# Fitting a helical minibinder to a DUF1579 protein

The starting design was a helical minibinder of 88 residues, and the calculation could not place it on its target with confidence. That target was a DUF1579 family protein from an unclassified Piscinibacter, possibly a single domain of it. All structures and binding effects described here are computed predictions, not measurements.

Target sequence: MANASAPHPGPAHRRLDVFVGGWQMTGRQFETSFGPAAPVQARERYDWLPGGFFLVHRFDGKLGEQDMACIEVIGPDGAGGYFQHAFYNDGLAMHWRAQERDGRWTIEGDWPAQPQPVRVRCTVRFAAGNRSRHAVWERSSDGRDWQTFWDVTATRQDPRE

Starting binder: SIEDVIRDIEGFIRIVEALLRELKAGPRRKKNARHIKHLEDLLASLKALLEMAKKGKTEDYAGRVLYNRLRRMVISHVKANKKRHAAE

Predicted complex (target, then binder):
């Protein structure tokens, strides 16, 4: 029995450390039914909730001239992946599922739309030294044909951010 | 009120239909094929939302979120269209 060491975060939690800190994001939305082409700008912060079991992500930015904001909680799902519960400034609550393999992250979920949800996925890759990351967001109505709707790069900010 | 919501959605539908007519009648119709398809998808979503509203199904939390999201999409496309004309 390992009761001499209280439960504490493990390797799956530590893999999220790559996100910790502040970031400045820039990039573009491409034209789809989600909206027209527009610039994306944002500031982000990832901080551990005390205890080290859950990572809290804050996103604050603009899509064109429209404000966009999100708070999200991330943690291991117990099955080798990660849950993400996101809450957006327009009232949407999303459940995203993420996986990590060899430093590459994939995130997926179903985005609400009519007459049926649209599938969404994101692929994230970190540059050497983990000073920047590139994220490509794609959508599909049929799971076969995928369209990019966001292509963004986040670069680490001053630690005081 | 539900009547105001229905009137707003009907207005959004007319706006998107006007954008579609403009693009389909213009000299760049073939180049704009994907843009036309995306607006047709948006139009279908607005029509589905209109049916929900007529049945009183847009007054809950999920209906309100969807309404606001589609409204912003319409506004964004209108702004993009105006910017395109101003650049020409």
């Amino acid at each position: 029995m390992a009761n001499a060491s209280a439960p504490h975060p493990g390797p799956a939690h530590r893999r999220l450390d790559v996100f910790v800190g502040g970031w400045q994001m820039t990039g573009r939305q491409f034209e789809t039914s989600f909206g027209p082409a527009a610039p994306v700008q944002a500031r982000e912060r990832y901080d551990w909730l005390p205890g080290g079991f859950f990572l809290v992500h804050r996103f604050d930015g603009k899509l064109g001239e429209q404000d966009m904001a999100c708070i999200e909680v991330i943690g291991p799902d117990g099955a080798g992946g990660y849950f993400q519960h996101a809450f957006y400034n327009d009232g949407l609550a999303m459940h995203w599922r993420a996986q990590e393999r060899d430093g590459r992250w994939t995130i997926e979920g179903d985005w609400p739309a009519q007459p049926q949800p649209v599938r969404v996925r994101c692929t994230v890759r970190f540059a050497a030294g983990n000073r920047s990351r590139h994220a490509v967001w794609e959508r599909s109505s049929d799971g076969r044909d995928w369209q990019t709707f966001w292509d963004v790069t986040a670069t680490r900010q001053d630690p005081r951010e | 009120s539900i009547e105001d919501v229905i009137r707003d959605i009907e207005g959004f539908i007319r706006i998107v239909e006007a954008l579609l007519r403009e693009l389909k009648a213009g000299p760049r119709r073939k180049k704009n094929a994907r843009h036309i398809k995306h607006l047709e998808d948006l139009l279908a979503s607005l029509k589905a939302l209109l049916e929900m509203a007529k049945k009183g199904k847009t007054e809950d939390y999920a209906g309100r979120v969807l309404y606001n999201r589609l409204r912003r999409m319409v506004i964004s496309h209108v702004k993009a269209n105006k910017k395109r004309h101003a650049a020409e």

Each design was made from, and compared with, the incumbent, the best design up to that point. Residues belong to the binder unless marked as the target's.

## Helices 2 and 3

The first design combined H35N in helix 2 with L66N and M73F in helix 3, and the calculation disfavored it. Neither it nor the start had a reliable pose, so contacts could not explain the difference.

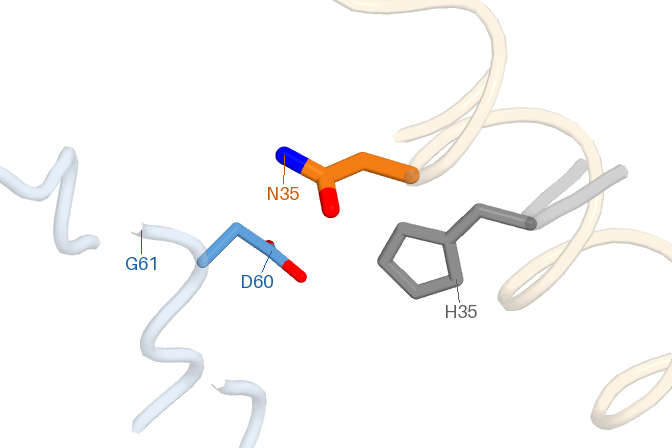
H35N near target D60 and G61, with the old binder overlaid on the new pose, the old side chain gray, the new one orange and target residues blue. Only one of the repeated predictions is pictured each time, with dashes for its possible hydrogen bonds; the text counts only contacts that most of the models share.

L42Q in helix 2, with M73A and S76F in helix 3, was also disfavored. Two hydrophobic side chains were removed and an aromatic one added, but the placement stayed uncertain, and the start remained the incumbent.

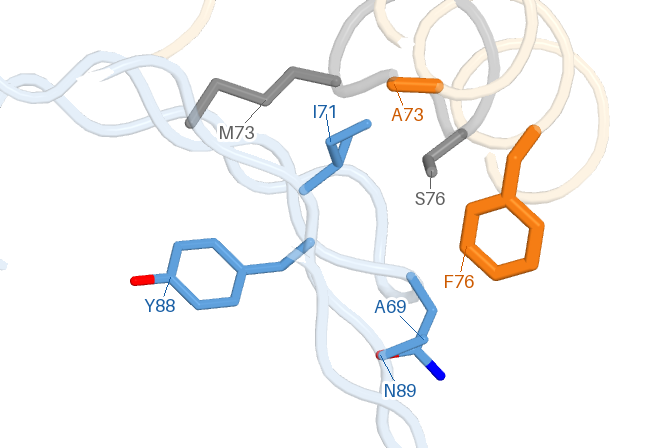
S76F and M73A near target A69, I71, Y88 and N89, with the old binder overlaid on the new pose.

Next came D41E in helix 2, E59S in a loop, and M73Q and S76A in helix 3. The calculation favored this design, which became the incumbent. It had a credible pose, with Q73 against target F34 and A76 against target P36. E41 just grazed target S33 and R139, while S59 made no lasting contact. Alanine suits both a helix and a nonpolar proline ring, and glutamate reaches farther than aspartate, but no single mutation could be credited.

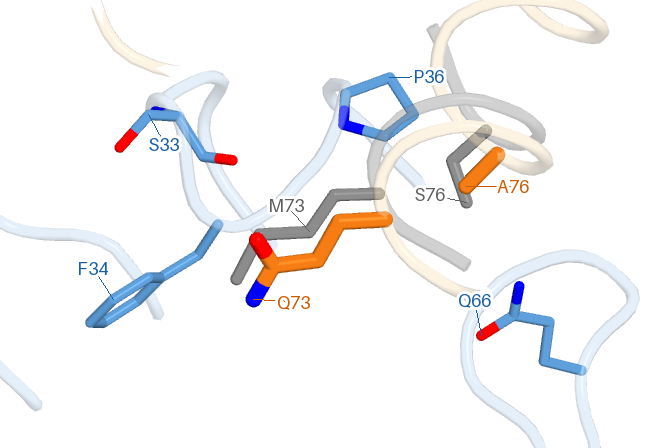
S76A and M73Q with target S33, F34, P36 and Q66.

## The far end of helix 3

H85E, near the C terminus, was favored and carried forward. Neither histidine nor glutamate held a steady contact with the target, although L66 gained packing against target A113. A negative charge may have suited this lysine- and arginine-rich end of the binder, but the contacts offered no direct explanation.

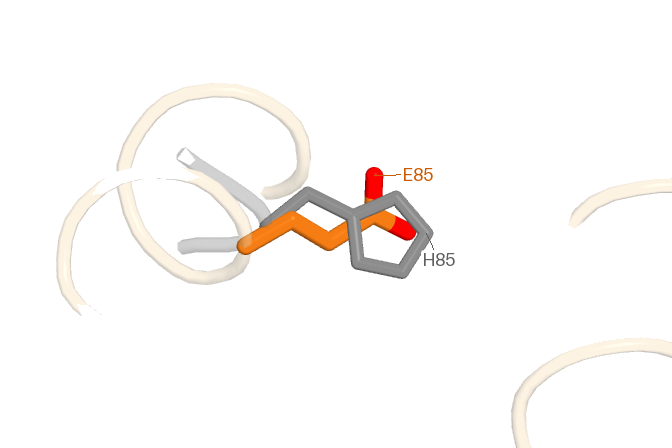
H85E, with no target residue close enough to draw.

A80V, a little earlier in that helix, was strongly disfavored. Valine touched target P36 just as alanine had, but helix 2 rearranged its contacts. E41 lost its salt bridge to target R139 and hydrogen-bonded to target S33. H38 moved its hydrogen bond from the backbone of target E31 to that of S33, and A48 left target P115. The branched side chain may have been too bulky here, shifting the binder as a whole.

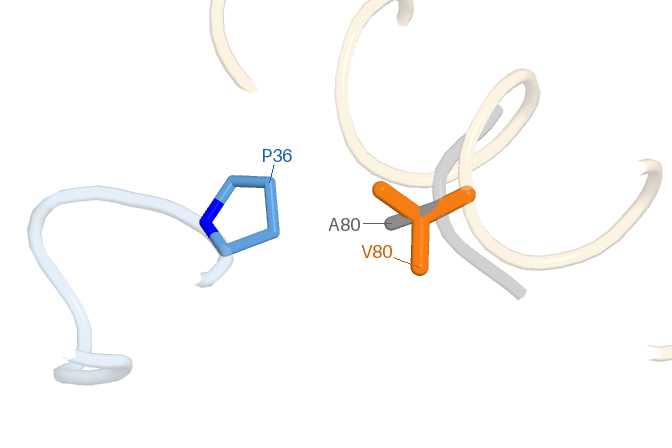
A80V against target P36.

## The helix faces toward target D90 and Q114

The calculation strongly disfavored the combination of H35R, S45N and R69F, which left no dependable pose. In the incumbent, H35 hydrogen-bonded to target E31, and S45 to the backbone of target Q114. R69, in helix 3, formed a salt bridge with target D90 while lying against target L92 and W111. Phenylalanine could offer packing but no charge, though any of the three mutations might have been responsible.

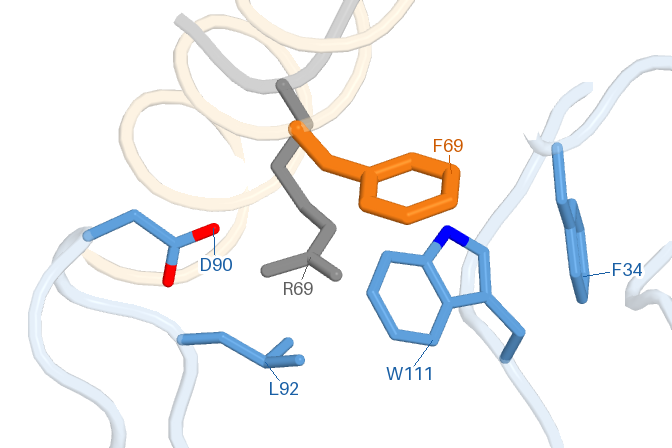
R69F with target F34, D90, L92 and W111.

E41Y, S45K, R69K and K79Q together were heavily disfavored as well, and the pose became uncertain. Tyrosine and glutamine removed the charges behind the salt bridges from E41 to target R139 and from K79 to target E65. Lysine was much longer than the serine beside target Q114. At position 69 it kept the charge but lacked arginine's flat guanidinium group. These effects could not be separated.

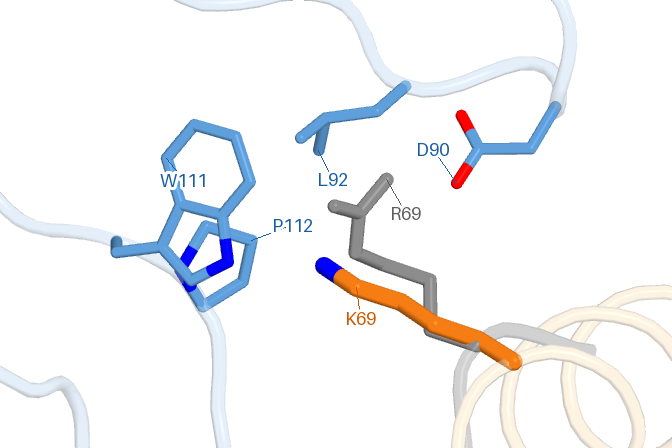
R69K overlaid on the earlier pose, with target D90, L92, W111 and P112.

A design carrying L66Q, R69F, Q73I and A80L, all in helix 3, was disfavored by a wide margin and could not be placed reliably. The original residues had lined a long stretch of the interface: L66 at target A113 and Q114, R69 at target D90, Q73 at target F34 and A80 at target P36. Losing the charge at 69 and adding bulk at 80 were both plausible causes.

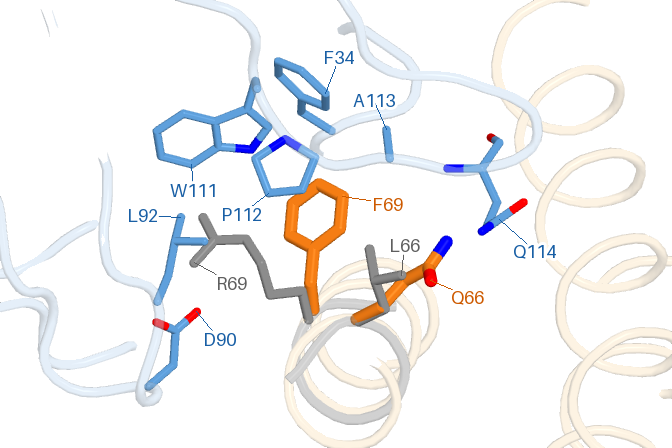
R69F and L66Q overlaid on the earlier pose, with target F34, D90, L92, W111, A113 and Q114.

R69L alone was strongly disfavored. This single mutation was enough to lose the pose. Leucine might have suited target L92 and W111, but it was shorter than arginine and could not pair with target D90. The site appeared to need arginine's combination of reach, packing surface and positive charge, consistent with the earlier designs containing phenylalanine or lysine there.

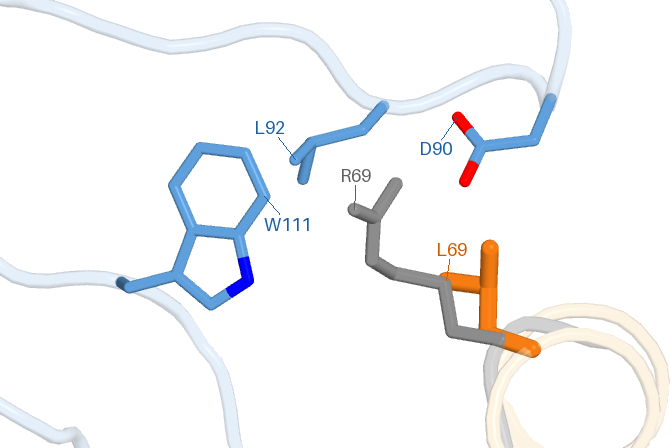
R69L overlaid on the earlier pose, with target D90, L92 and W111.

## The flanks near target G91 and P112

L42G and L49A in helix 2 were tried with Y61H and V65I in helix 3, and the calculation strongly disfavored the set. No trustworthy pose remained. The leucines had only brushed target S33 and Q114, respectively, so shrinking them may have mattered more to the binder's own fold, especially with helix-weakening glycine. Y61 had hydrogen-bonded to the backbone of target G91, which the shorter histidine might not reach. V65 had fitted against target G91 and L92, where isoleucine needed more room.

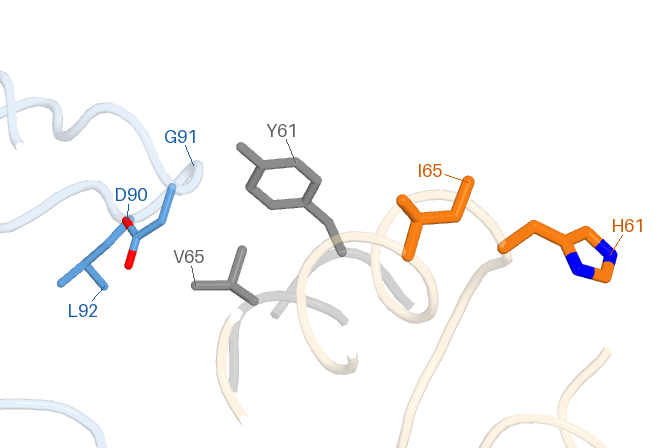
V65I and Y61H overlaid on the earlier pose, with target D90, G91 and L92.

L66F was disfavored, although it kept a pose. Leucine had rested on target A113 and Q114, whereas the ring met target L92 and P112. Y61 lost its packing on target G91, and H35 its packing on target E31. H38 traded the backbone of target E31 for that of S33, which L42 now also packed against. The larger side chain seemed to reseat the binder, so new hydrophobic contacts came at the expense of existing ones.

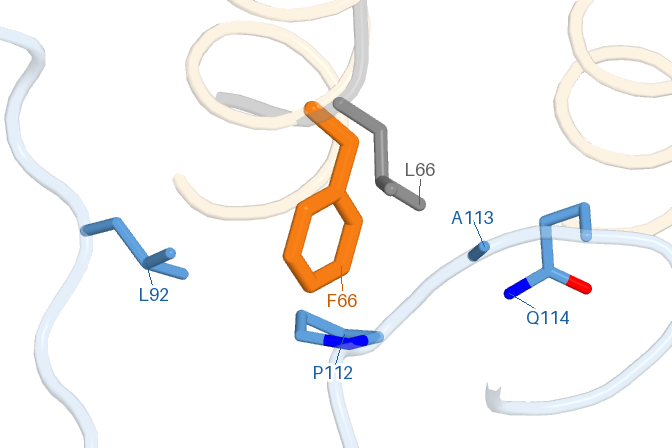
L66F with target L92, P112, A113 and Q114.

## The target's E31 loop and the wider interface

The calculation favored H38N in helix 2, making it the new incumbent. Histidine had hydrogen-bonded to the backbone of target E31. Asparagine bonded to that residue's side chain instead and kept the packing on target E31 and T32, while H77 also came to rest against target E31. A compact amide, able to donate a hydrogen bond to a carboxylate, probably fitted this polar loop better.

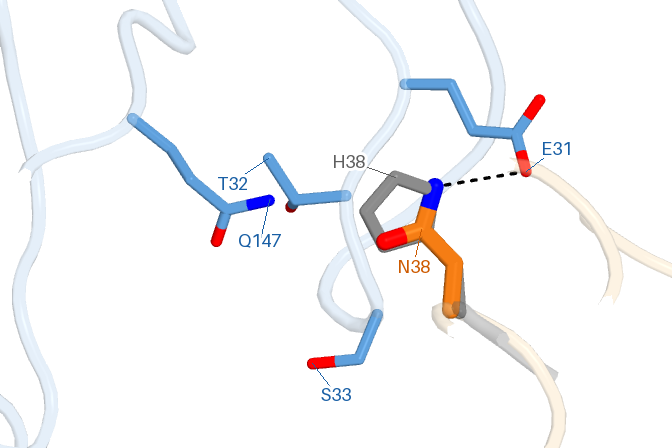
H38N with target E31, T32, S33 and Q147.

A62E, in helix 3, was neither favored nor disfavored, and the incumbent stood. Neither residue made a persistent target contact, which presumably left the added charge little to act on.

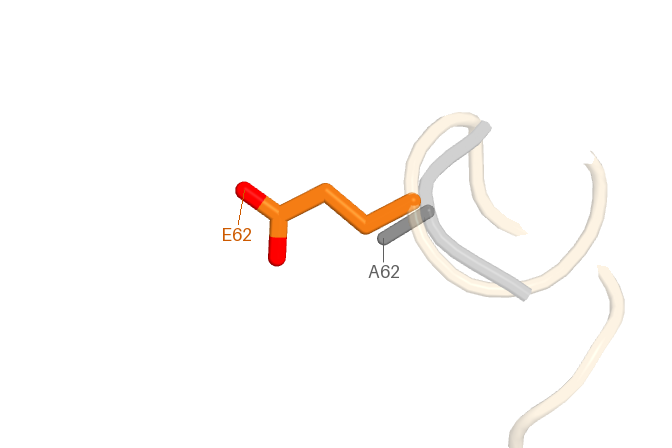
A62E, with no target residue near enough to appear.

L42F, L66M and R69N were strongly disfavored as a group, and the placement became unreliable. Phenylalanine added bulk where L42 had skimmed target S33, and flexible methionine replaced the leucine on target A113. Short, neutral asparagine could not reproduce the salt bridge from R69 to target D90. Given R69L, that mutation was the likeliest cause, though it was not tested alone.

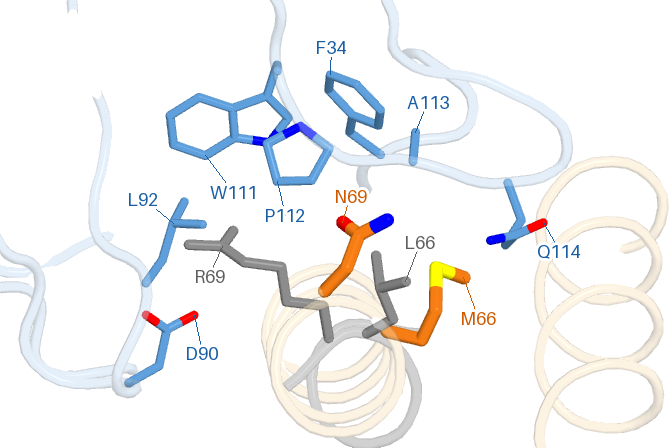
R69N and L66M overlaid on the earlier pose, with target D90, L92, W111, P112 and A113.

E22K in helix 1, H35F and A62E made up a design that the calculation favored, and all three were kept. Positions 22 and 62 stayed clear of the target. F35 gave up histidine's hydrogen bond and packing with target E31, and neighboring R34 formed a salt bridge with that glutamate. N38 shifted its packing from target E31 and T32 to S33, gaining a backbone hydrogen bond there, while S45 lost its bond to the backbone of target Q114. Removing the histidine may have freed target E31 for a charged partner. A62E had been neutral alone, but the contributions within this combination remained unresolved.

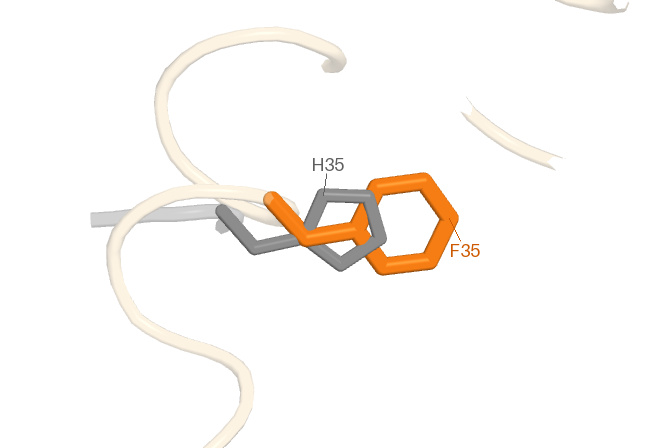
H35F with the old binder overlaid on the new pose and no target residue close enough to draw.

The set R34I, L66K, R72K and A76S was sharply disfavored and had no convincing pose. Isoleucine could not keep the salt bridge from R34 to target E31, and lysine altered the one from R72 to target D90. The other mutations put a charge where L66 met target P112 and A113, and a hydroxyl where A76 met target P36. Both seemed poor matches for nonpolar surfaces, though neither was isolated.

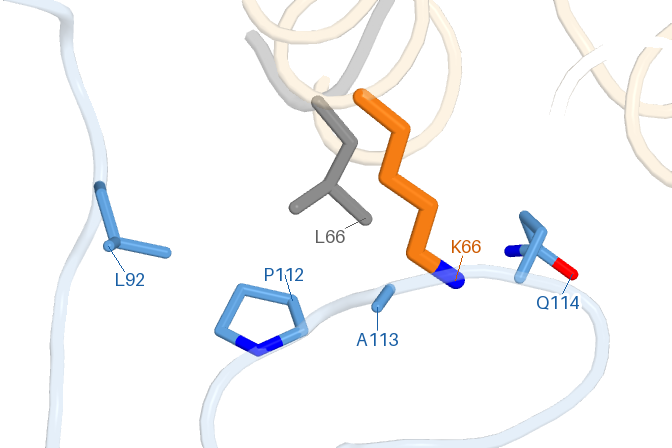
L66K with target L92, P112, A113 and Q114.

With E41T, A48M, V65N and A80W, the design was strongly disfavored, and again the pose was lost. Threonine lacked the charge and reach with which E41 had engaged target R139 and S33. Asparagine made the contact with target G91 and L92 polar. Large side chains replaced the alanines against target P115 and P36, and the tryptophan recalled the apparent crowding in A80V.

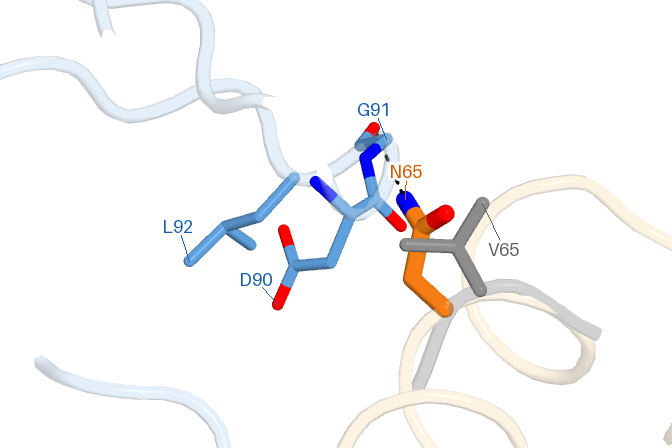
V65N with target D90, G91 and L92.

## The whole interface

The best design overall was the incumbent carrying E22K, H35F, H38N, D41E, E59S, A62E, M73Q, S76A and H85E. The calculation strongly favored it over the start and placed it confidently, with helices 2 and 3 lying mainly across target loops.

Final binder: SIEDVIRDIEGFIRIVEALLRKLKAGPRRKKNARFIKNLEELLASLKALLEMAKKGKTSDYEGRVLYNRLRRQVIAHVKANKKREAAE

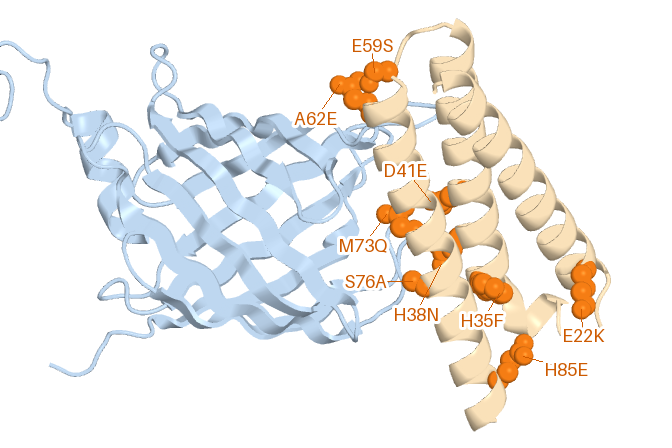
The final complex, with the target pale blue, the binder pale orange and side chains that differ from the start as orange spheres.

For this target, the predictions favored arginine at position 69, pairing with target D90 and packing on target L92 and W111. R72 shared that aspartate, while R34 and E41 supplied opposite charges for target E31 and R139. Neutral polar residues served the rest of the hydrogen bonding: N38, Q73 and H77 along the target loop from E31 to F34, S45 at target Q114, and Y61 at the backbone of target G91.

Nonpolar contacts used modest side chains, with alanines 76 and 80 against target P36, alanines 44 and 48 against target P115, V65 against target G91 and L92, and L66 against target P112 and A113. The clearest changes to avoid, each disfavored on its own, were replacing R69 with a hydrophobic residue and adding bulk at 66 or 80. Preferences elsewhere rested mostly on grouped mutations or modelled contacts and were less certain.